Side-chain swaps in a nanobody against 6-carboxy-5,6,7,8-tetrahydropterin synthase

The target is 6-carboxy-5,6,7,8-tetrahydropterin synthase from Lactobacillales, possibly a single domain of it: MGEERQYHTYKIKSYVNASHAMRWEDGEGKEHNHTWEIVCEIHSLNDHMIIFNDLENTIKDILNSFAGKFLNTLPYFKDINPTVENVTVWLFDLISPALREEQAKLIRIEVSESPTRAYCISVRDDE

The starting nanobody, numbered sequentially along its chain: QLQLVESGGGLVQPGGSLRLSCEASGSVSYILLVAWYRQAPGKQRELVAWILIPGRTHYADSVKGRFTISRDNAKNTVYLQMNSLRPEDTAIYYCAATTILRSQLDEHWGKGTPVTVSS

This is the structural model for those sequences.
């Protein structure tokens, strides 16, 4: 007979303005500005409510580092189109290890460039 | 102050191999990404590869399958293993780090290490 497990997580919504453009074989498309919504679902390894402000500040510092910038100019996006999918992967790779330094695990990230869709990455506890 | 020192460049015959190193020291900044760039005489600087913390990598199409970027956390060093070298790989290779400190995104560059591929 299995035991029911509860997972307790924190959810932090953040917003950042940044622009991007799609690339073709011989050039870049038109630059588009977006307000990006980033939703992070976080499992605290120490189960402390006090670290909530530290988590928020860590995420804010990362997002503010590129606020107002043209994403295509960043090294990560020199050869990679900054689609919502690729931006989501990029933000997961930036935020996940930063949260680990705060004794927290990023278990899901959702990124939206528009109100109608989001791209999501989830990580299972056993992996 | 973050300092980057490249090493491992030199003269090699076509089909040969070299391993470039980029050692980071003196930093209080959080390093987000380390990249290798190259610049051949008379050409614009181009991206070769990058590695993110926690380890995701990317390669330019011209080097994919021949070059491998990796890191050694214990030595604060990023490597570029270059195999099956061709004359068109001849360039000065630069290591660059993207850092964040207090919401400020900065780039730091090494001085470069020359690689010459010729018979």
């Amino acid at each position: 007979m299995g035991e029911e497990r509860q997972y307790h997580t924190y959810k932090i919504k953040s917003y950042v303005n940044a622009s991007h453009a799609m690339r073709w074989e011989d050039g870049e498309g038109k630059e588009h500005n977006h307000t990006w919504e980033i939703v992070c679902e976080i499992h605290s390894l120490n189960d402390h409510m006090i670290i909530f402000n530290d988590l928020e500040n860590t995420i804010k510092d990362i997002l503010n580092s590129f606020a107002g910038k043209f994403l295509n100019t960043l090294p990560y996006f020199k050869d990679i189109n900054p689609t919502v999918e690729n931006v989501t992967v990029w933000l997961f790779d930036l935020i996940s290890p930063a949260l680990r330094e705060e004794q927290a695990k990023l278990i899901r990230i959702e990124v939206s460039e528009s109100p109608t869709r989001a791209y999501c990455i989830s990580v299972r506890d056993d992996e | 102050q973050l300092q980057l020192v490249e090493s491992g460049g030199g003269l090699v015959q076509p089909g040969g191999s070299l391993r470039l190193s980029c050692e980071a020291s003196g930093s209080v900044s959080y390093i987000l990404l380390v990249a290798w760039y190259r610049q051949a005489p008379g050409k614009q600087r181009e991206l070769v590869a990058w590695i993110l913390i926690p380890g995701r990598t990317h390669y330019a199409d011209s080097v994919k399958g021949r070059f491998t970027i990796s890191r050694d956390n214990a030595k604060n060093t990023v490597y570029l293993q270059m195999n099956s070298l061709r004359p068109e790989d001849t360039a000065i290779y630069y290591c660059a780090a993207t850092t964040i400190l207090r919401s400020q995104l900065d780039e730091h560059w090494g001085k470069g290490t020359p690689v010459t591929v010729s018979s």

All structures and binding outcomes here are computed, and none is measured.

Carrying p.Tyr30Ala/p.Ile100Asn, the nanobody forms a complex predicted to be far more stable than the starting one. In CDR1, Tyr30 only grazes target Leu94, Pro97 and Ala98, and alanine makes no lasting contact. In CDR3, position 100 trades packing against target Ile62 and Ser65 for a hydrogen bond to Asp61. The backbone of binder Ser103 also bonds to that aspartate, while binder Leu32 leaves target Leu94. Neither swap can be credited alone. Both enter the template, the best design so far, on which new variants are built.

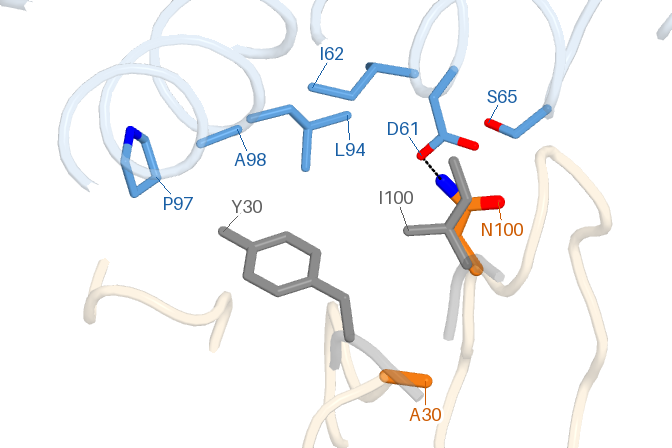
The swaps p.Tyr30Ala/p.Ile100Asn near target Asp61, Ser65, Leu94 and Pro97, with old side chains gray, new ones orange and target residues blue. Dashes in these pictures mark polar contacts in a single prediction; the text counts only contacts that most of the models share.

The pair p.Leu52Phe/p.Pro54Leu is predicted to make the nanobody bind far worse. In the template's CDR2, Leu52 rests against target Tyr76, Asp93 and Leu94, and Pro54 skims Asp93 and Pro97. The variant cannot be placed reliably on the target. Phenylalanine may fit poorly at 52, but the two effects are not separated. The template stays.

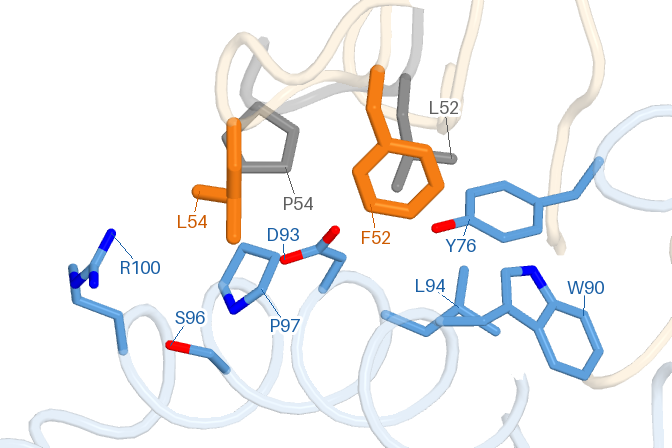
The swaps p.Leu52Phe/p.Pro54Leu near target Tyr76, Asp93, Leu94 and Pro97.

Here is the takeaway for p.Thr98Ile: predicted binding deteriorates sharply. Thr98 in CDR3 only brushes target Pro75, and the variant yields no trustworthy complex. So light a contact does not explain the loss. Threonine stays.

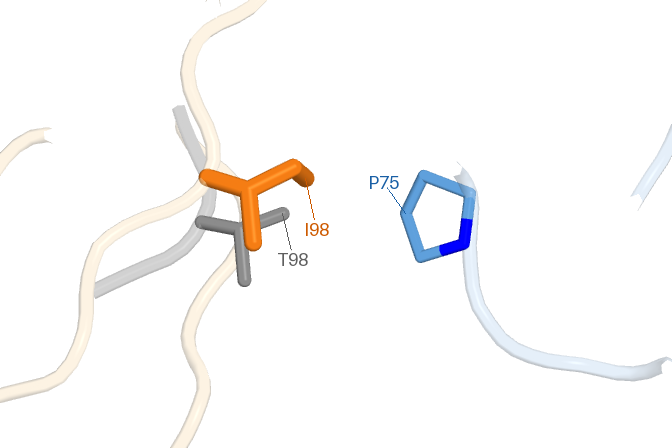
The swap p.Thr98Ile beside target Pro75.

With p.Pro54Phe/p.Asn100His, the modelled complex appears far less stable than the template. Aromatic rings replace a proline at the edge of target Asp93 and Pro97 and an asparagine bonded to Asp61. Bulk could be the trouble at either site, but no dependable structure emerges to show it. Neither swap is kept.

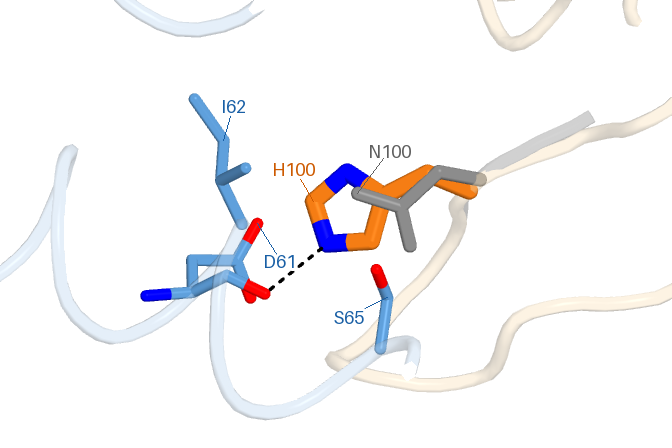
The swap p.Asn100His near target Asp61, Ile62 and Ser65.

Together, p.Leu32Val/p.Pro54Leu/p.Asn100Ile are expected to make the nanobody bind far better. Val32 in CDR1 settles against target Leu94, which Leu32 does not steadily reach. Leu54 turns proline's glancing contact with target Asp93 and Pro97 into packing, and the restored Ile100 exchanges the Asp61 hydrogen bond for contact with Ser65. Closer nonpolar packing along the target's helix plausibly helps, though no swap is isolated. Leu54 is evidently acceptable here, which casts suspicion on Phe52 in the earlier pair. This variant becomes the template.

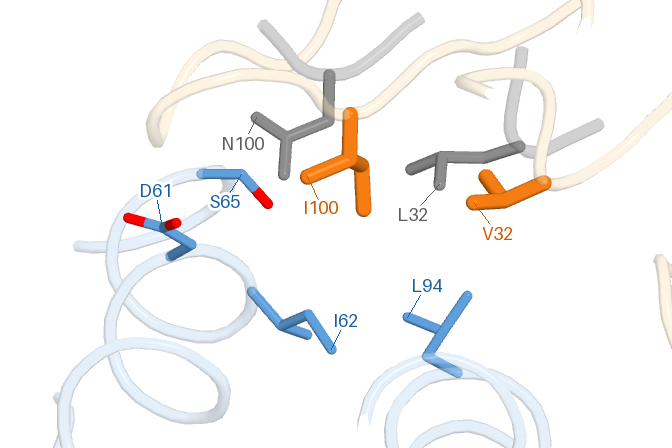
The swaps p.Leu32Val/p.Asn100Ile near target Asp61, Ile62, Ser65 and Leu94.

For p.Leu54His/p.Ile100Leu, the takeaway is that computed binding deteriorates. His54 keeps target Pro97 but loses Asp93, and neighboring binder Ile53 loses its own contact with Pro97. Leu100 reaches target Ile62 as well as Ser65. The thinner CDR2 packing suggests that polar histidine suits this patch less than leucine, although Leu100 may share the blame. The template is unchanged.

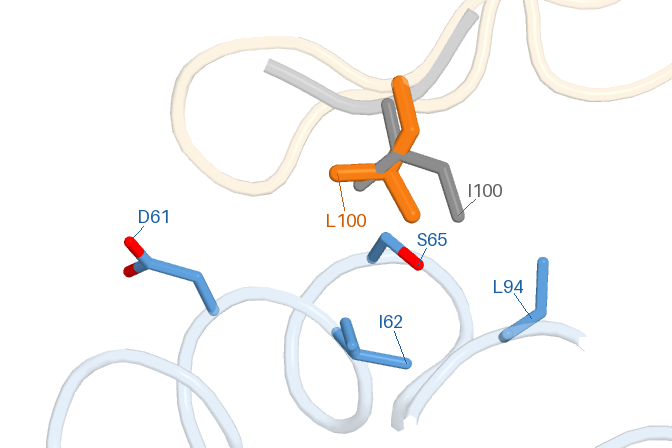
The swap p.Ile100Leu near target Asp61, Ile62, Ser65 and Leu94.

Carrying p.His58Tyr/p.Ile100Leu, the complex is predicted to be far less stable than the template. Tyr58 in CDR2 does what histidine does, hydrogen bonding to target Asp79 and lying against Asp79 and Ile80. Leu100 again adds target Ile62, while binder Leu54 gains Phe92 and binder Ser103 engages Asp61 further. These contacts do not account for the drop, and they show that added contacts need not improve a design. Both swaps are discarded.

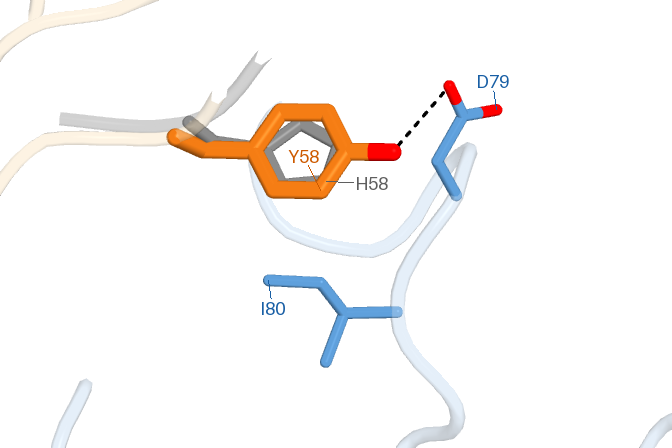
The swap p.His58Tyr beside target Asp79 and Ile80.

The combination p.Val32Asp/p.Leu52Gly makes the nanobody a far worse binder in the prediction. Val32 normally covers target Leu94, and Leu52 meets Tyr76 and Asp93. The variant has no credible placement. A charge facing leucine and a gap left by glycine are both likely to be costly, and either could suffice. The template stands.

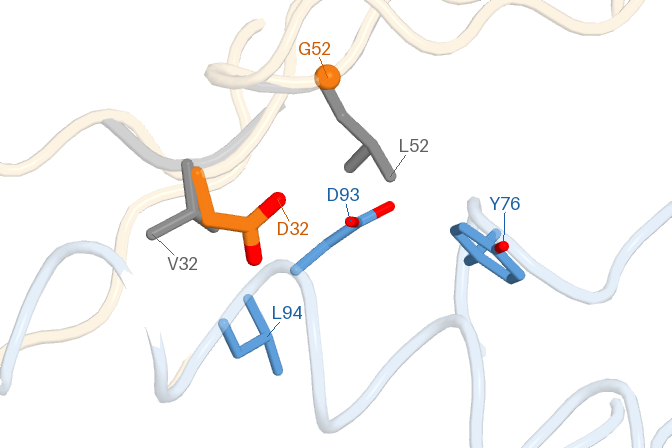
The swaps p.Val32Asp/p.Leu52Gly near target Tyr76, Asp93 and Leu94.

The result for p.Ile100Pro is that modelled binding deteriorates greatly. Ile100 leans on target Ser65, whereas the proline variant finds no convincing bound arrangement. Proline restricts the backbone and lacks an amide hydrogen, so it may distort CDR3. Isoleucine remains.

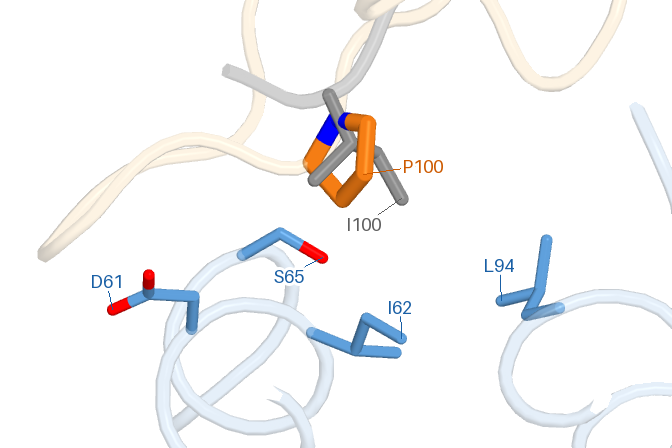
The swap p.Ile100Pro near target Asp61, Ile62, Ser65 and Leu94.

With p.Arg56Gly, the computed complex appears far less stable than the template. Arg56 in CDR2 lies against target Val89 and Asp93 and forms a salt bridge with the latter. Glycine offers neither reach nor charge, and the variant's position on the target is uncertain. The lost side chain is the likely cause, though a looser backbone could contribute. Arginine is retained.

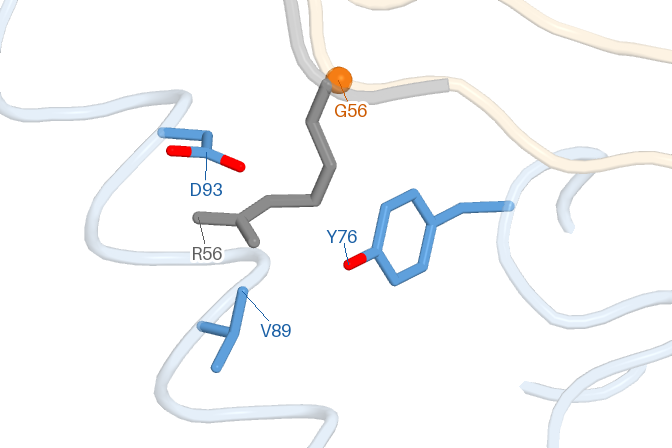
The swap p.Arg56Gly near target Tyr76, Val89 and Asp93.

The swap p.Ser103Thr is predicted to make the nanobody bind worse. Ser103 in CDR3 hydrogen bonds to target Asp61, while threonine packs against Asp61 and Asn64 without that bond. Its extra methyl group may turn the hydroxyl away from the carboxylate. Serine stays.

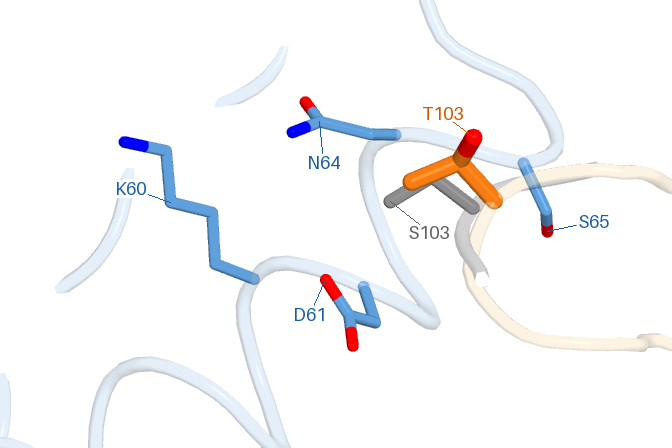
The swap p.Ser103Thr near target Lys60, Asp61, Asn64 and Ser65.

Here is the takeaway for p.Leu33Met: predicted binding improves. Leu33 in CDR1 contacts target Tyr76, and methionine keeps that contact while extending to Pro75. Binder Leu54 also picks up target Phe92. A longer, flexible, nonpolar side chain probably follows this target loop more closely than branched leucine does. Met33 joins the template.

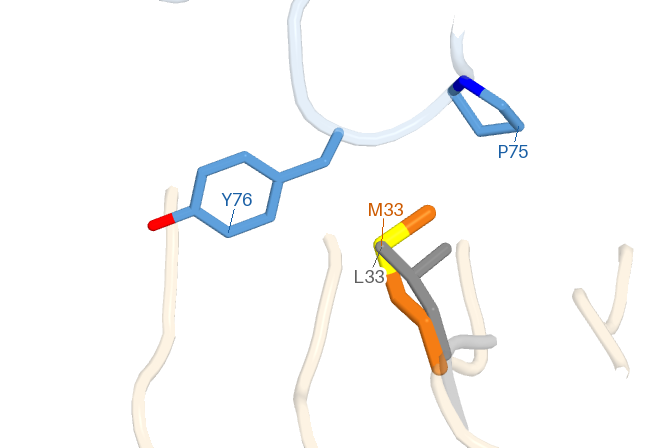
The swap p.Leu33Met beside target Pro75 and Tyr76.

Carrying p.Leu52Tyr/p.Ile100Gln, the modelled complex appears far less stable than the template. Tyr52 keeps target Tyr76 and Asp93, adds Trp90 and Leu94, and hydrogen bonds to Trp90. Gln100 bonds to target Ser65 and shifts its packing to Ile62, and binder Arg102 gains Asp61. However, binder Arg56 stops packing against Asp93, Ser103 loses its backbone bond to Asp61, and Leu105 leaves Ser65. The new contacts may come at the expense of better ones. Neither swap is adopted.

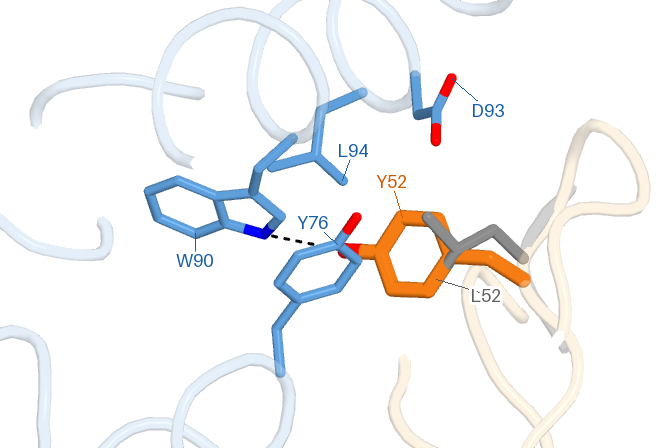
The swap p.Leu52Tyr near target Tyr76, Trp90, Asp93 and Leu94.

The set p.Ile53Trp/p.Arg102Lys/p.Leu105Asn is expected to make the nanobody bind far worse. In the template, Ile53 of CDR2 sits against target Pro97, while in CDR3 Arg102 hardly reaches Asp61 and Leu105 covers Ser65. No reliable complex results. Tryptophan's bulk or asparagine's polarity could spoil the packing, but the cause is unresolved. The template holds.

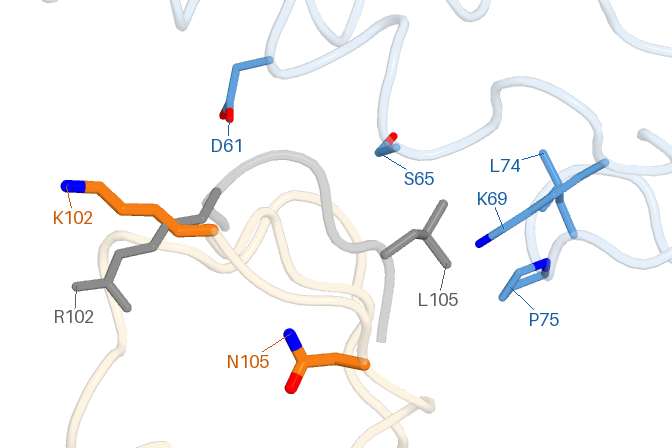
The swaps p.Arg102Lys/p.Leu105Asn, with the variant overlaid on the earlier design's pose, near target Asp61, Ser65 and Lys69.

For p.Arg56Gly, now on the template containing Met33, predicted binding again deteriorates sharply. The salt bridge to target Asp93 and the packing against Val89 and Asp93 go with the side chain, and no secure placement is found. Met33 apparently cannot compensate, and Arg56 stays.

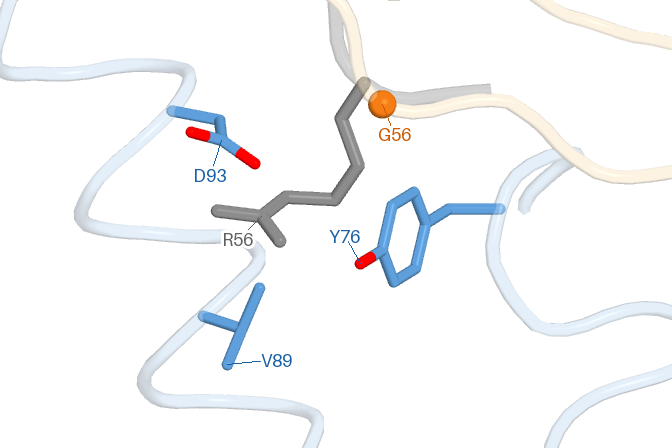
The swap p.Arg56Gly with target Tyr76, Val89 and Asp93.

The best design overall carries p.Tyr30Ala/p.Leu32Val/p.Leu33Met/p.Pro54Leu, has a confidently modelled interface, and is predicted to bind far better than the start: QLQLVESGGGLVQPGGSLRLSCEASGSVSAIVMVAWYRQAPGKQRELVAWILILGRTHYADSVKGRFTISRDNAKNTVYLQMNSLRPEDTAIYYCAATTILRSQLDEHWGKGTPVTVSS

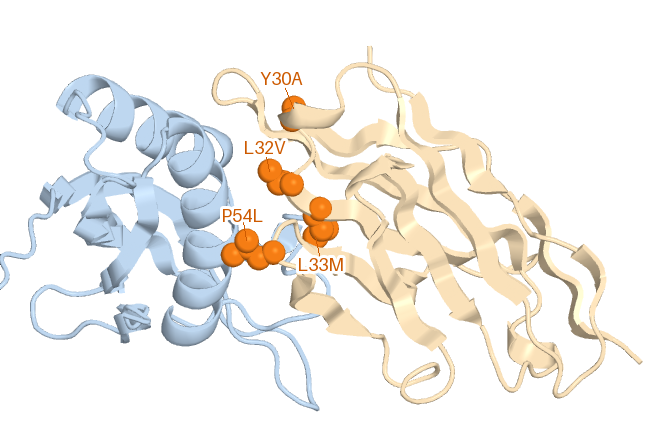
The whole final complex, with the target pale blue, the binder pale orange and side chains that differ from the start as orange spheres.

Against the target's helical stretch from Val89 to Pro97, the predictions favor aliphatic side chains at binder Val32, Leu52, Ile53 and Leu54, with the long, positive Arg56 paired to target Asp93. They also favor a small Ala30, though its benefit, like those of Val32 and Leu54, is seen only alongside other swaps. Along the target loop from Pro75 to Ile80, they prefer flexible Met33 to leucine, with binder Leu47, Trp50, Leu52 and His58 completing the contact. Leu47 and Trp50 are never varied. Facing target Asp61 to Ser65, they favor a small hydrogen-bonding Ser103, accompanied by nonpolar Ile100 and Leu105.

The predictions disfavor glycine at binder position 56, isoleucine at 98, proline at 100 and threonine at 103, each tested alone. Less certainly, since these swaps come in combinations, they disfavor aromatic rings at 52 to 54, aspartate at 32, glycine at 52, tyrosine at 58, leucine, histidine or glutamine at 100, and asparagine at 105.